Sequence changes in a nanobody modelled against a DUF3859 domain-containing protein

The target was a DUF3859 domain-containing protein from Bacillales, possibly a single domain of it, with the sequence: MDTDAQVVVQFEFRRITGVHPVTVVWHAPNKKIAQVSEHLLFADEENESVRMWFWLDLNQEDRQKMLGNWKIQLLIDGDYILEDTFAVHHMELYSSDGQALEI

The starting binder was a nanobody (VHH), numbered sequentially along its chain: QVQLVESGGGLVRTGGSLRLSCAASGSSLGEYIVKWYRQAPGLQREWIATIYVLGYSSYASSVEGRFTGSRENEETVYLYLNNLEPEDTAVYYCEVLDLVESKKYWGQGTQVTVSS

Co-folded model of the target and the binder:
């Protein structure tokens, strides 16, 4: 990847024990679901906080579809918990002769 | 608006098997978490299974090992009921959370009756 073009989100979970499937749903600017990320959370009973990271790769072929406002939704055990938004702006690529390319 | 239809219920003897189906009209379920519940007469609705998008499944202890959820295609979610007992008699429902509208949708249910 030429610019490490990823969106990384981190969630911190507290007061949770056991094994819980965690789901992050990534909504593209066109309002369609672009990606679903799922991982198992493992937590001890010792009241630890647990951190999890989720990634969205922006180097997909339809780069114009990546520009704009995104929404993520977080689910635990299939239950809706929260949502948040972020924006993706212009990405520039350079040709081998140094000219800027617009995505 | 999502409309869900459960099917595959019926009358079976103890030890029998059924396959329940959950489908959405006008939409696929391939990117949605699907939950299964059941309700026996006079009882509260009981969660029995969650079928996650990427291959995980969770089961209530009362059905674990006997019931298995499956995504065999992108349109339909299945719940296989094996080694059925009379206590499994209930109306079975699937539920989908509409993530855009933050609304839950339920089907009409499908009756499962297990005779001795």

All structures and effects on binding were computed with a model rather than measured.

The first variant carried Y52->E in the binder's CDR2, and predicted binding was reduced. In the parent, the tyrosine lay against target P21, E38 and D77; the variant could not be placed reliably on the target. A carboxylate beside these acidic residues would be expected to repel them.

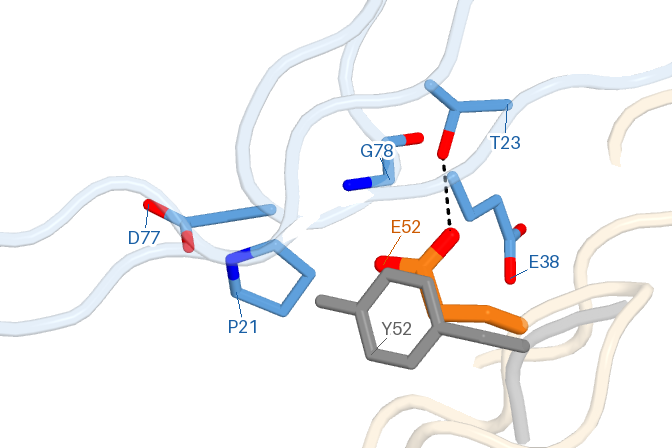
Y52->E near target P21, T23, E38, D77 and G78, with the old side chain in gray, the new one in orange and the target's residues in blue. The close-ups each come from a single predicted structure, whose polar contacts are dashed; the discussion ignores those that don't recur across predictions.

With Y52->L, predicted binding was essentially unchanged, and the parent was retained. Leucine still touched target P21 and E38 but no longer reached D77, while small gains and losses appeared across the binder's three CDRs. An aromatic ring was apparently not required here.

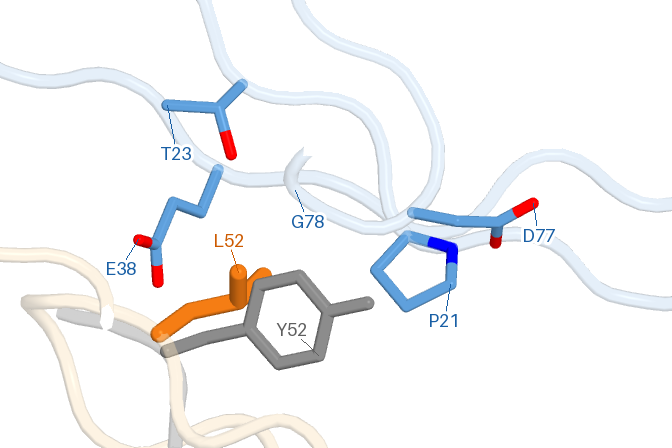
Y52->L with target P21, T23, E38, D77 and G78.

The CDR1 change I33->T reduced predicted binding. The binder's isoleucine had rested on target T23 and G78, and with threonine the binding position became uncertain. The smaller, more polar side chain may have covered this surface less well.

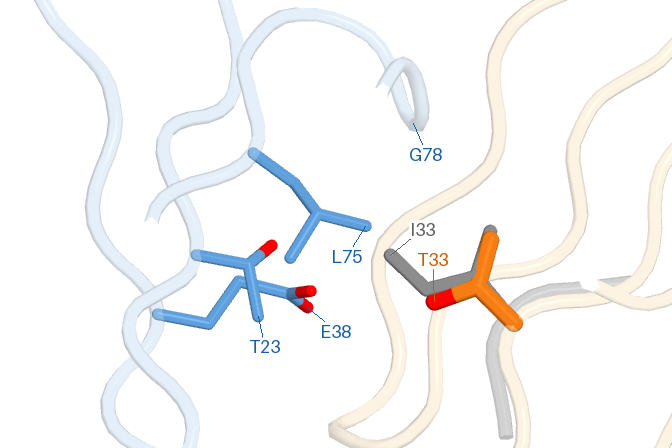
Binder I33->T with target T23, E38, L75 and G78.

Combining Y52->F with L97->I and S102->G in CDR3 also reduced predicted binding, and no dependable complex emerged. In the parent, binder Y52 met target P21, E38 and D77, binder L97 only grazed target L75 and Y80, and binder S102 had no consistent partner. The loss could not be assigned to any one change.

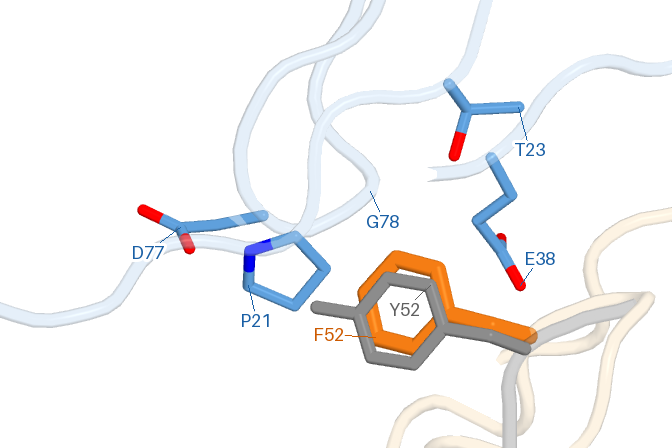
Y52->F with target P21, T23, E38, D77 and G78.

Predicted binding was reduced by I33->Y. The isoleucine's contacts with target T23 and G78 gave way to an unresolved binding position. Since both a smaller and a larger polar residue had fared worse, the site seemed to suit the size and nonpolar character of isoleucine.

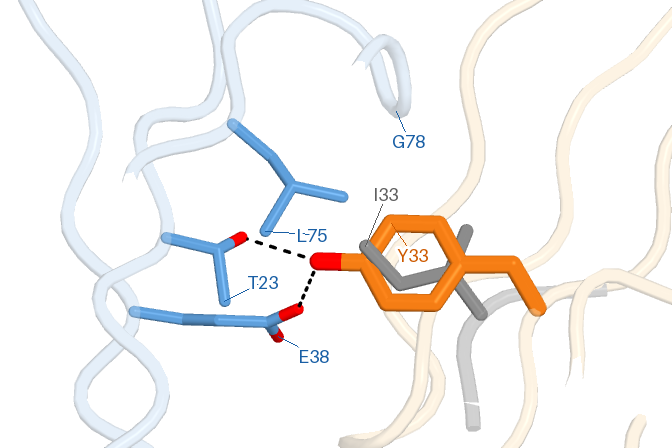
Binder I33->Y with target T23, E38, L75 and G78.

A variant with I33->L, K35->R and Y52->F likewise showed reduced predicted binding. The parent's K35, in CDR1, lay against target G78 and formed a salt bridge with target D79, alongside the contacts of binder I33 and Y52. Although each change was conservative, together they left no trustworthy pose, and their separate effects were unknown.

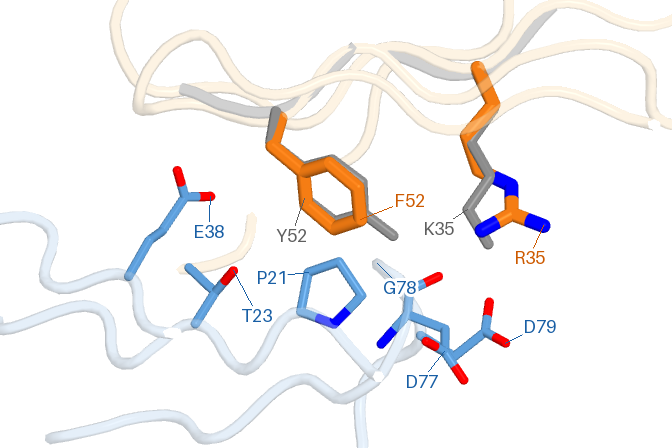
Y52->F and K35->R, with the variant superimposed on the parent's pose, near target P21, T23, E38, D77, G78 and D79.

For E31->Y in CDR1, predicted binding was greatly improved, and this variant became the parent. Glutamate had touched only target I33, whereas tyrosine extended to target V36 as well. A broad ring probably suited these nonpolar side chains better than a carboxylate did. Elsewhere, binder V100 came to rest on target I33 and binder S102 hydrogen-bonded to target Q73. The binder lost contacts from its I33 to target T23 and from its Y52 to target E38, along with the backbone hydrogen bond from its L99 to target Q73.

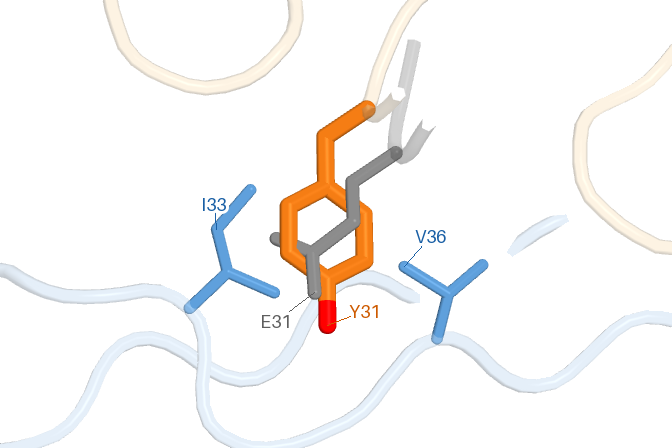
E31->Y with target I33 and V36.

Y31->L reduced predicted binding relative to the new parent. Leucine kept the contact with target I33 but fell short of V36, suggesting that it covered too little of the patch.

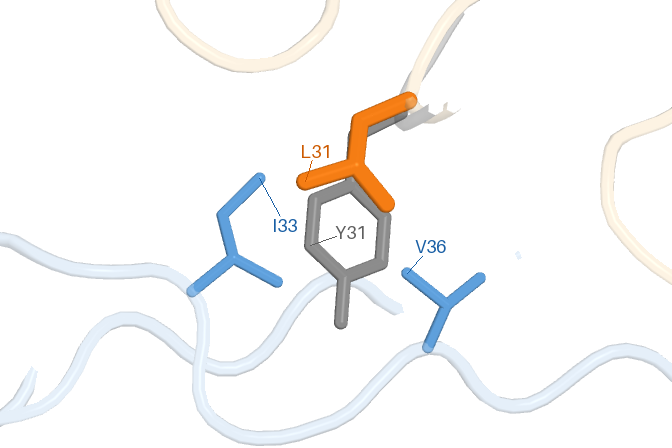
Y31->L with target I33 and V36.

With Y31->M, predicted binding was again reduced. Methionine touched target I33 and V36 just as tyrosine had, so the contacts alone did not explain the result. A flexible chain may have been a poorer match than a flat, rigid ring.

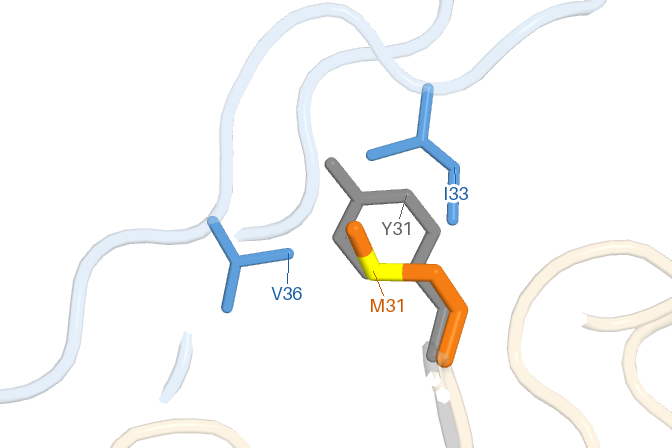
Y31->M with target I33 and V36.

The CDR3 change V100->Q improved predicted binding and was carried forward. Valine had simply leaned on target I33. Glutamine preserved that contact and added hydrogen bonds to the backbone of target K31 and I33. Its longer side chain and terminal amide plausibly satisfied exposed backbone groups in this loop, which a valine side chain cannot do. In addition, binder V53 gained contact with target E38, binder L97 settled against target Y80, and binder S102 hydrogen-bonded to that same tyrosine.

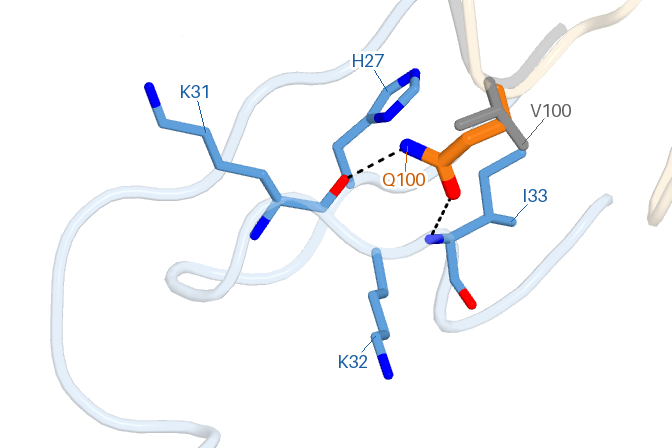
V100->Q with target H27, K31, K32 and I33.

Next door, L99->S sharply reduced predicted binding. Leucine had sat against target V25 and L75, and the serine variant had no well-defined position on the target. A small polar side chain would leave this nonpolar strand surface uncovered, which suggested that the leucine was an anchor.

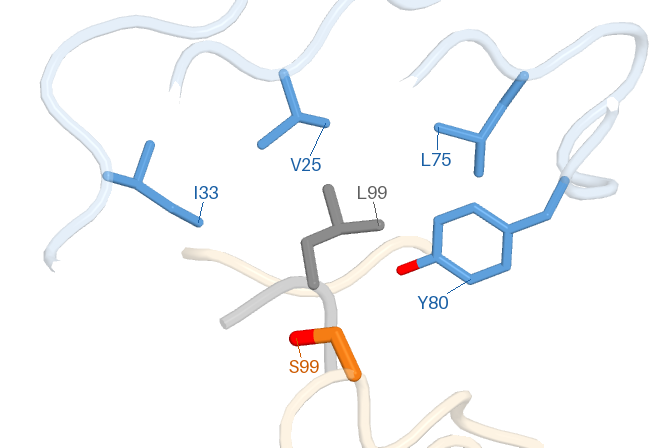
L99->S, with the variant superimposed on the parent's pose, near target V25, I33, L75 and Y80.

Y56->Q in CDR2 left predicted binding about the same and was not adopted. Tyrosine had spanned target E38, H39 and L40, whereas glutamine touched only L40, and binder V53 also lost its side-chain contact with target E38. The ring's wider footprint thus appeared to contribute little.

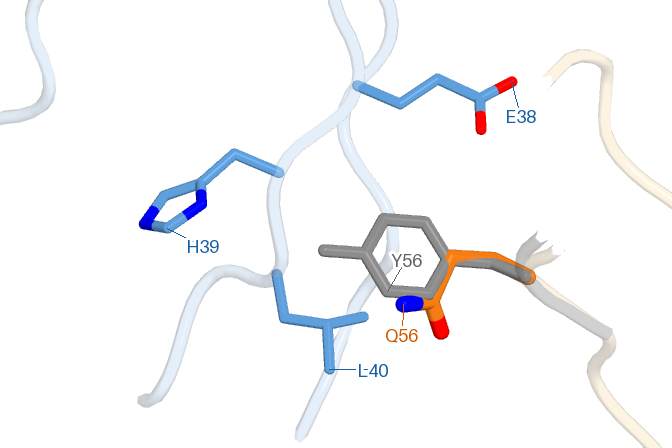
Y56->Q with target E38, H39 and L40.

When Y52->G and S58->N in CDR2 were combined with K104->T in CDR3, predicted binding was improved, and the variant became the parent. Glycine gave up the tyrosine's contacts with target P21 and D77 and only brushed E38. At binder position 58, serine had hardly reached target P21, but asparagine lay against V19 and P21 and hydrogen-bonded to the V19 backbone and to D77. Neither residue at binder position 104 engaged the target consistently.

Around these changes, binder I33 regained target T23, binder T50 met target D77, and the backbone of binder G55 hydrogen-bonded to target E38. The side-chain contact of binder V53 with target E38 and the bond from binder S102 to target Q73 were lost. Removing the ring may have let CDR2 settle closer while asparagine took over its partners, although no variant isolated any of the three changes.

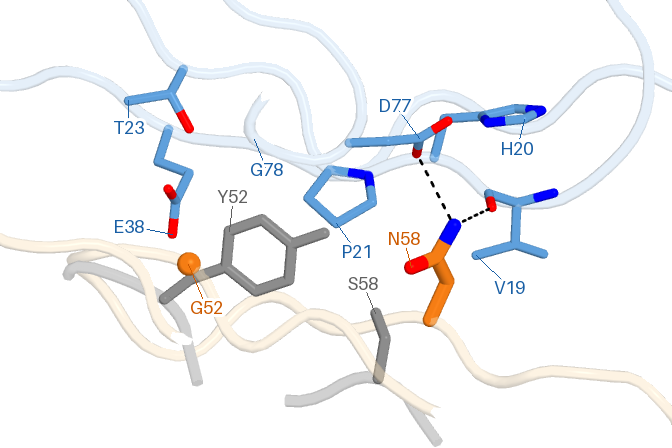
S58->N and Y52->G with target V19, H20, P21, T23, E38, D77 and G78.

Predicted binding was strongly reduced by G52->D. Where glycine had made only a glancing contact, aspartate placed a negative charge close to target E38. Binder V53 lost its backbone hydrogen bond to that residue, and binder I33 and T50 pulled away from target T23 and D77, respectively, although binder S102 regained target Q73. As with the earlier glutamate at this position, charge repulsion was the likely cause.

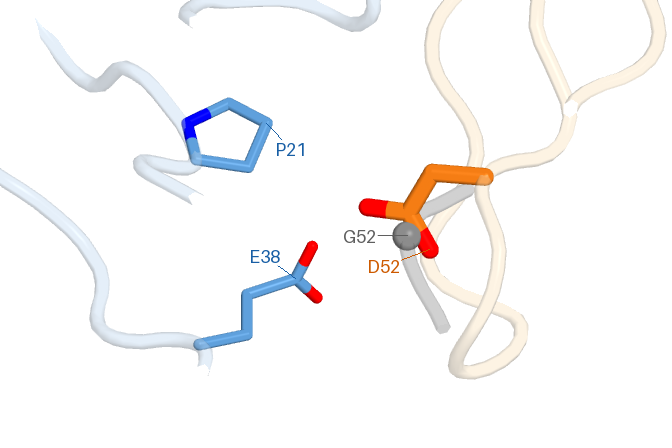
G52->D with target P21 and E38.

With S102->G, predicted binding was effectively unchanged, and serine was kept. The serine had touched and hydrogen-bonded to target Y80, which glycine scarcely reached. That interaction therefore seemed dispensable.

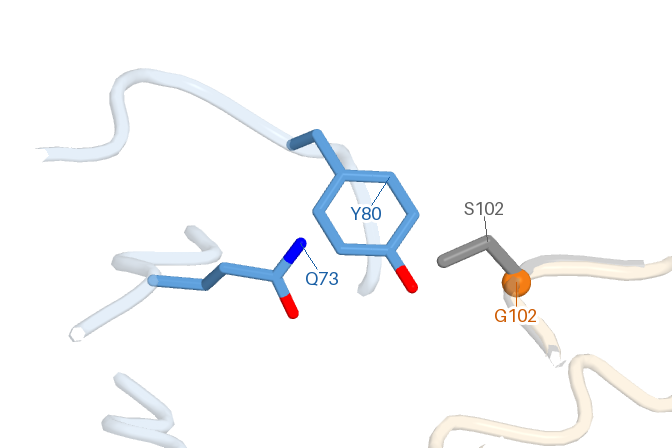
S102->G with target Q73 and Y80.

Three adjacent CDR2 changes, V53->M, L54->E and G55->D, together reduced predicted binding. Methionine preserved the valine's contact with target V36 and its backbone hydrogen bond to target E38. Glutamate kept the leucine's backbone bond to E38 but no longer lay against that residue, and aspartate lost the backbone bond that glycine had made to it. Added negative charge near target E38 or the loss of glycine's flexibility could have been responsible, but the changes were not separated.

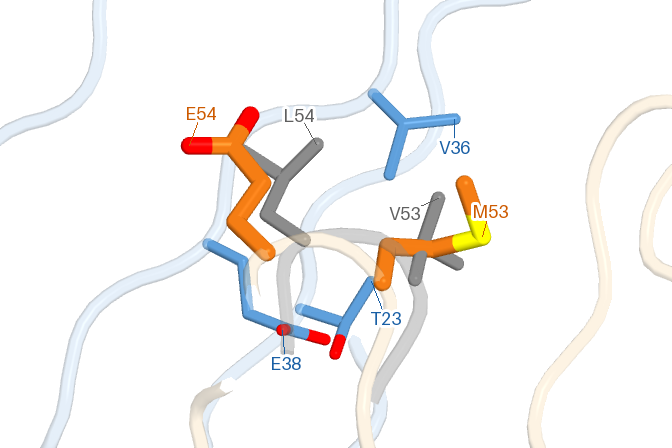
V53->M and L54->E with target T23, V36 and E38.

The combination of Y31->F, L54->N and S57->W also gave reduced predicted binding. Phenylalanine still covered target I33 and V36, asparagine retained the leucine's interactions with target E38, and tryptophan, like serine, only skimmed target V19, P21 and L40. The losses lay at neighboring residues: binder G55 no longer hydrogen-bonded to target E38, and binder N58 no longer rested against target V19. CDR2 may have shifted, but no single change could be blamed, including removal of the tyrosine hydroxyl.

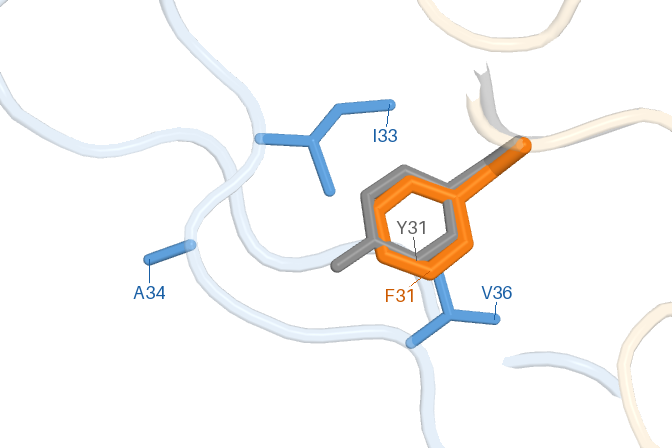
Y31->F with target I33, A34 and V36.

L54->I left predicted binding unchanged or nearly so, and the parent stood. Isoleucine reproduced both the leucine's backbone hydrogen bond to target E38 and its side-chain contact there. The exact branching of the side chain apparently mattered little.

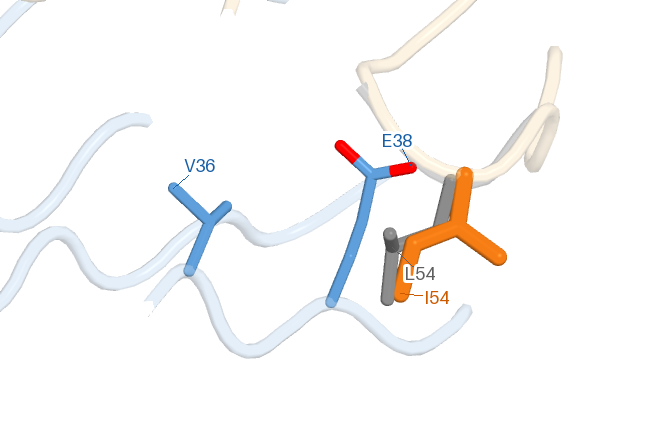
L54->I with target V36 and E38.

For L54->P, predicted binding was greatly reduced. Proline still touched target E38, but the backbone hydrogen bonds to it from binder positions 54 and 55 disappeared. Binder I33 also lost target T23, and binder N58 no longer lay against target V19. Proline lacks a backbone NH and restricts the chain's shape, so it probably disrupted the way this loop met the target strand.

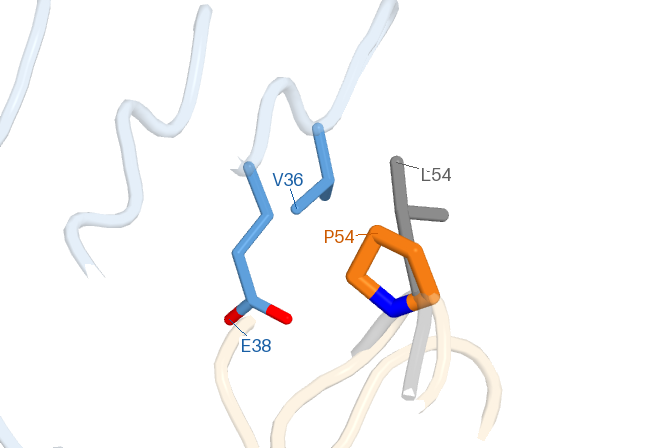
L54->P with target V36 and E38.

The best design overall carried E31->Y, Y52->G, S58->N, V100->Q and K104->T. Its predicted binding was greatly improved over the starting nanobody, and its interface was modelled with confidence. Its sequence was: QVQLVESGGGLVRTGGSLRLSCAASGSSLGYYIVKWYRQAPGLQREWIATIGVLGYSNYASSVEGRFTGSRENEETVYLYLNNLEPEDTAVYYCEVLDLQESKTYWGQGTQVTVSS

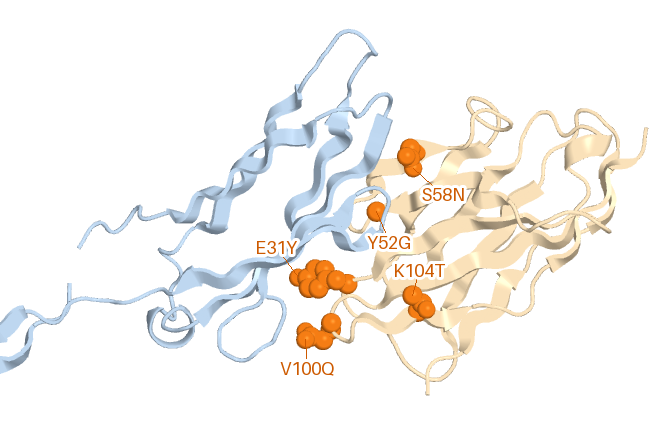
The whole final complex, with the target in pale blue, the binder in pale orange and side chains that differ from the start as orange spheres.

Taken together, the predictions favored a binder that covered the target's nonpolar patches and hydrogen-bonded to the groups around them. They preferred tyrosine at binder position 31, spanning target I33 and V36, isoleucine at binder position 33 over target T23 and G78, and leucine at binder position 99 against target V25 and L75. Glutamine at binder position 100 suited the backbone of the target's K31 to I33 loop. Binder K35 supplied a positive charge for target D79 and a hydrogen bond to the target's D77 backbone, although it was never changed alone.

In CDR2, the predictions favored a backbone able to hydrogen-bond to target E38 from binder positions 53 through 56, with either leucine or isoleucine at 54. Glycine at 52 and asparagine at 58, the latter reaching target V19, P21 and D77, were supported only as a set with T104. Binder positions 56 and 102 tolerated glutamine and glycine, respectively. The predictions argued against acidic side chains near target E38 and D77, especially at binder position 52, and against proline at 54, leucine or methionine at 31, threonine or tyrosine at 33, and a small polar residue at 99.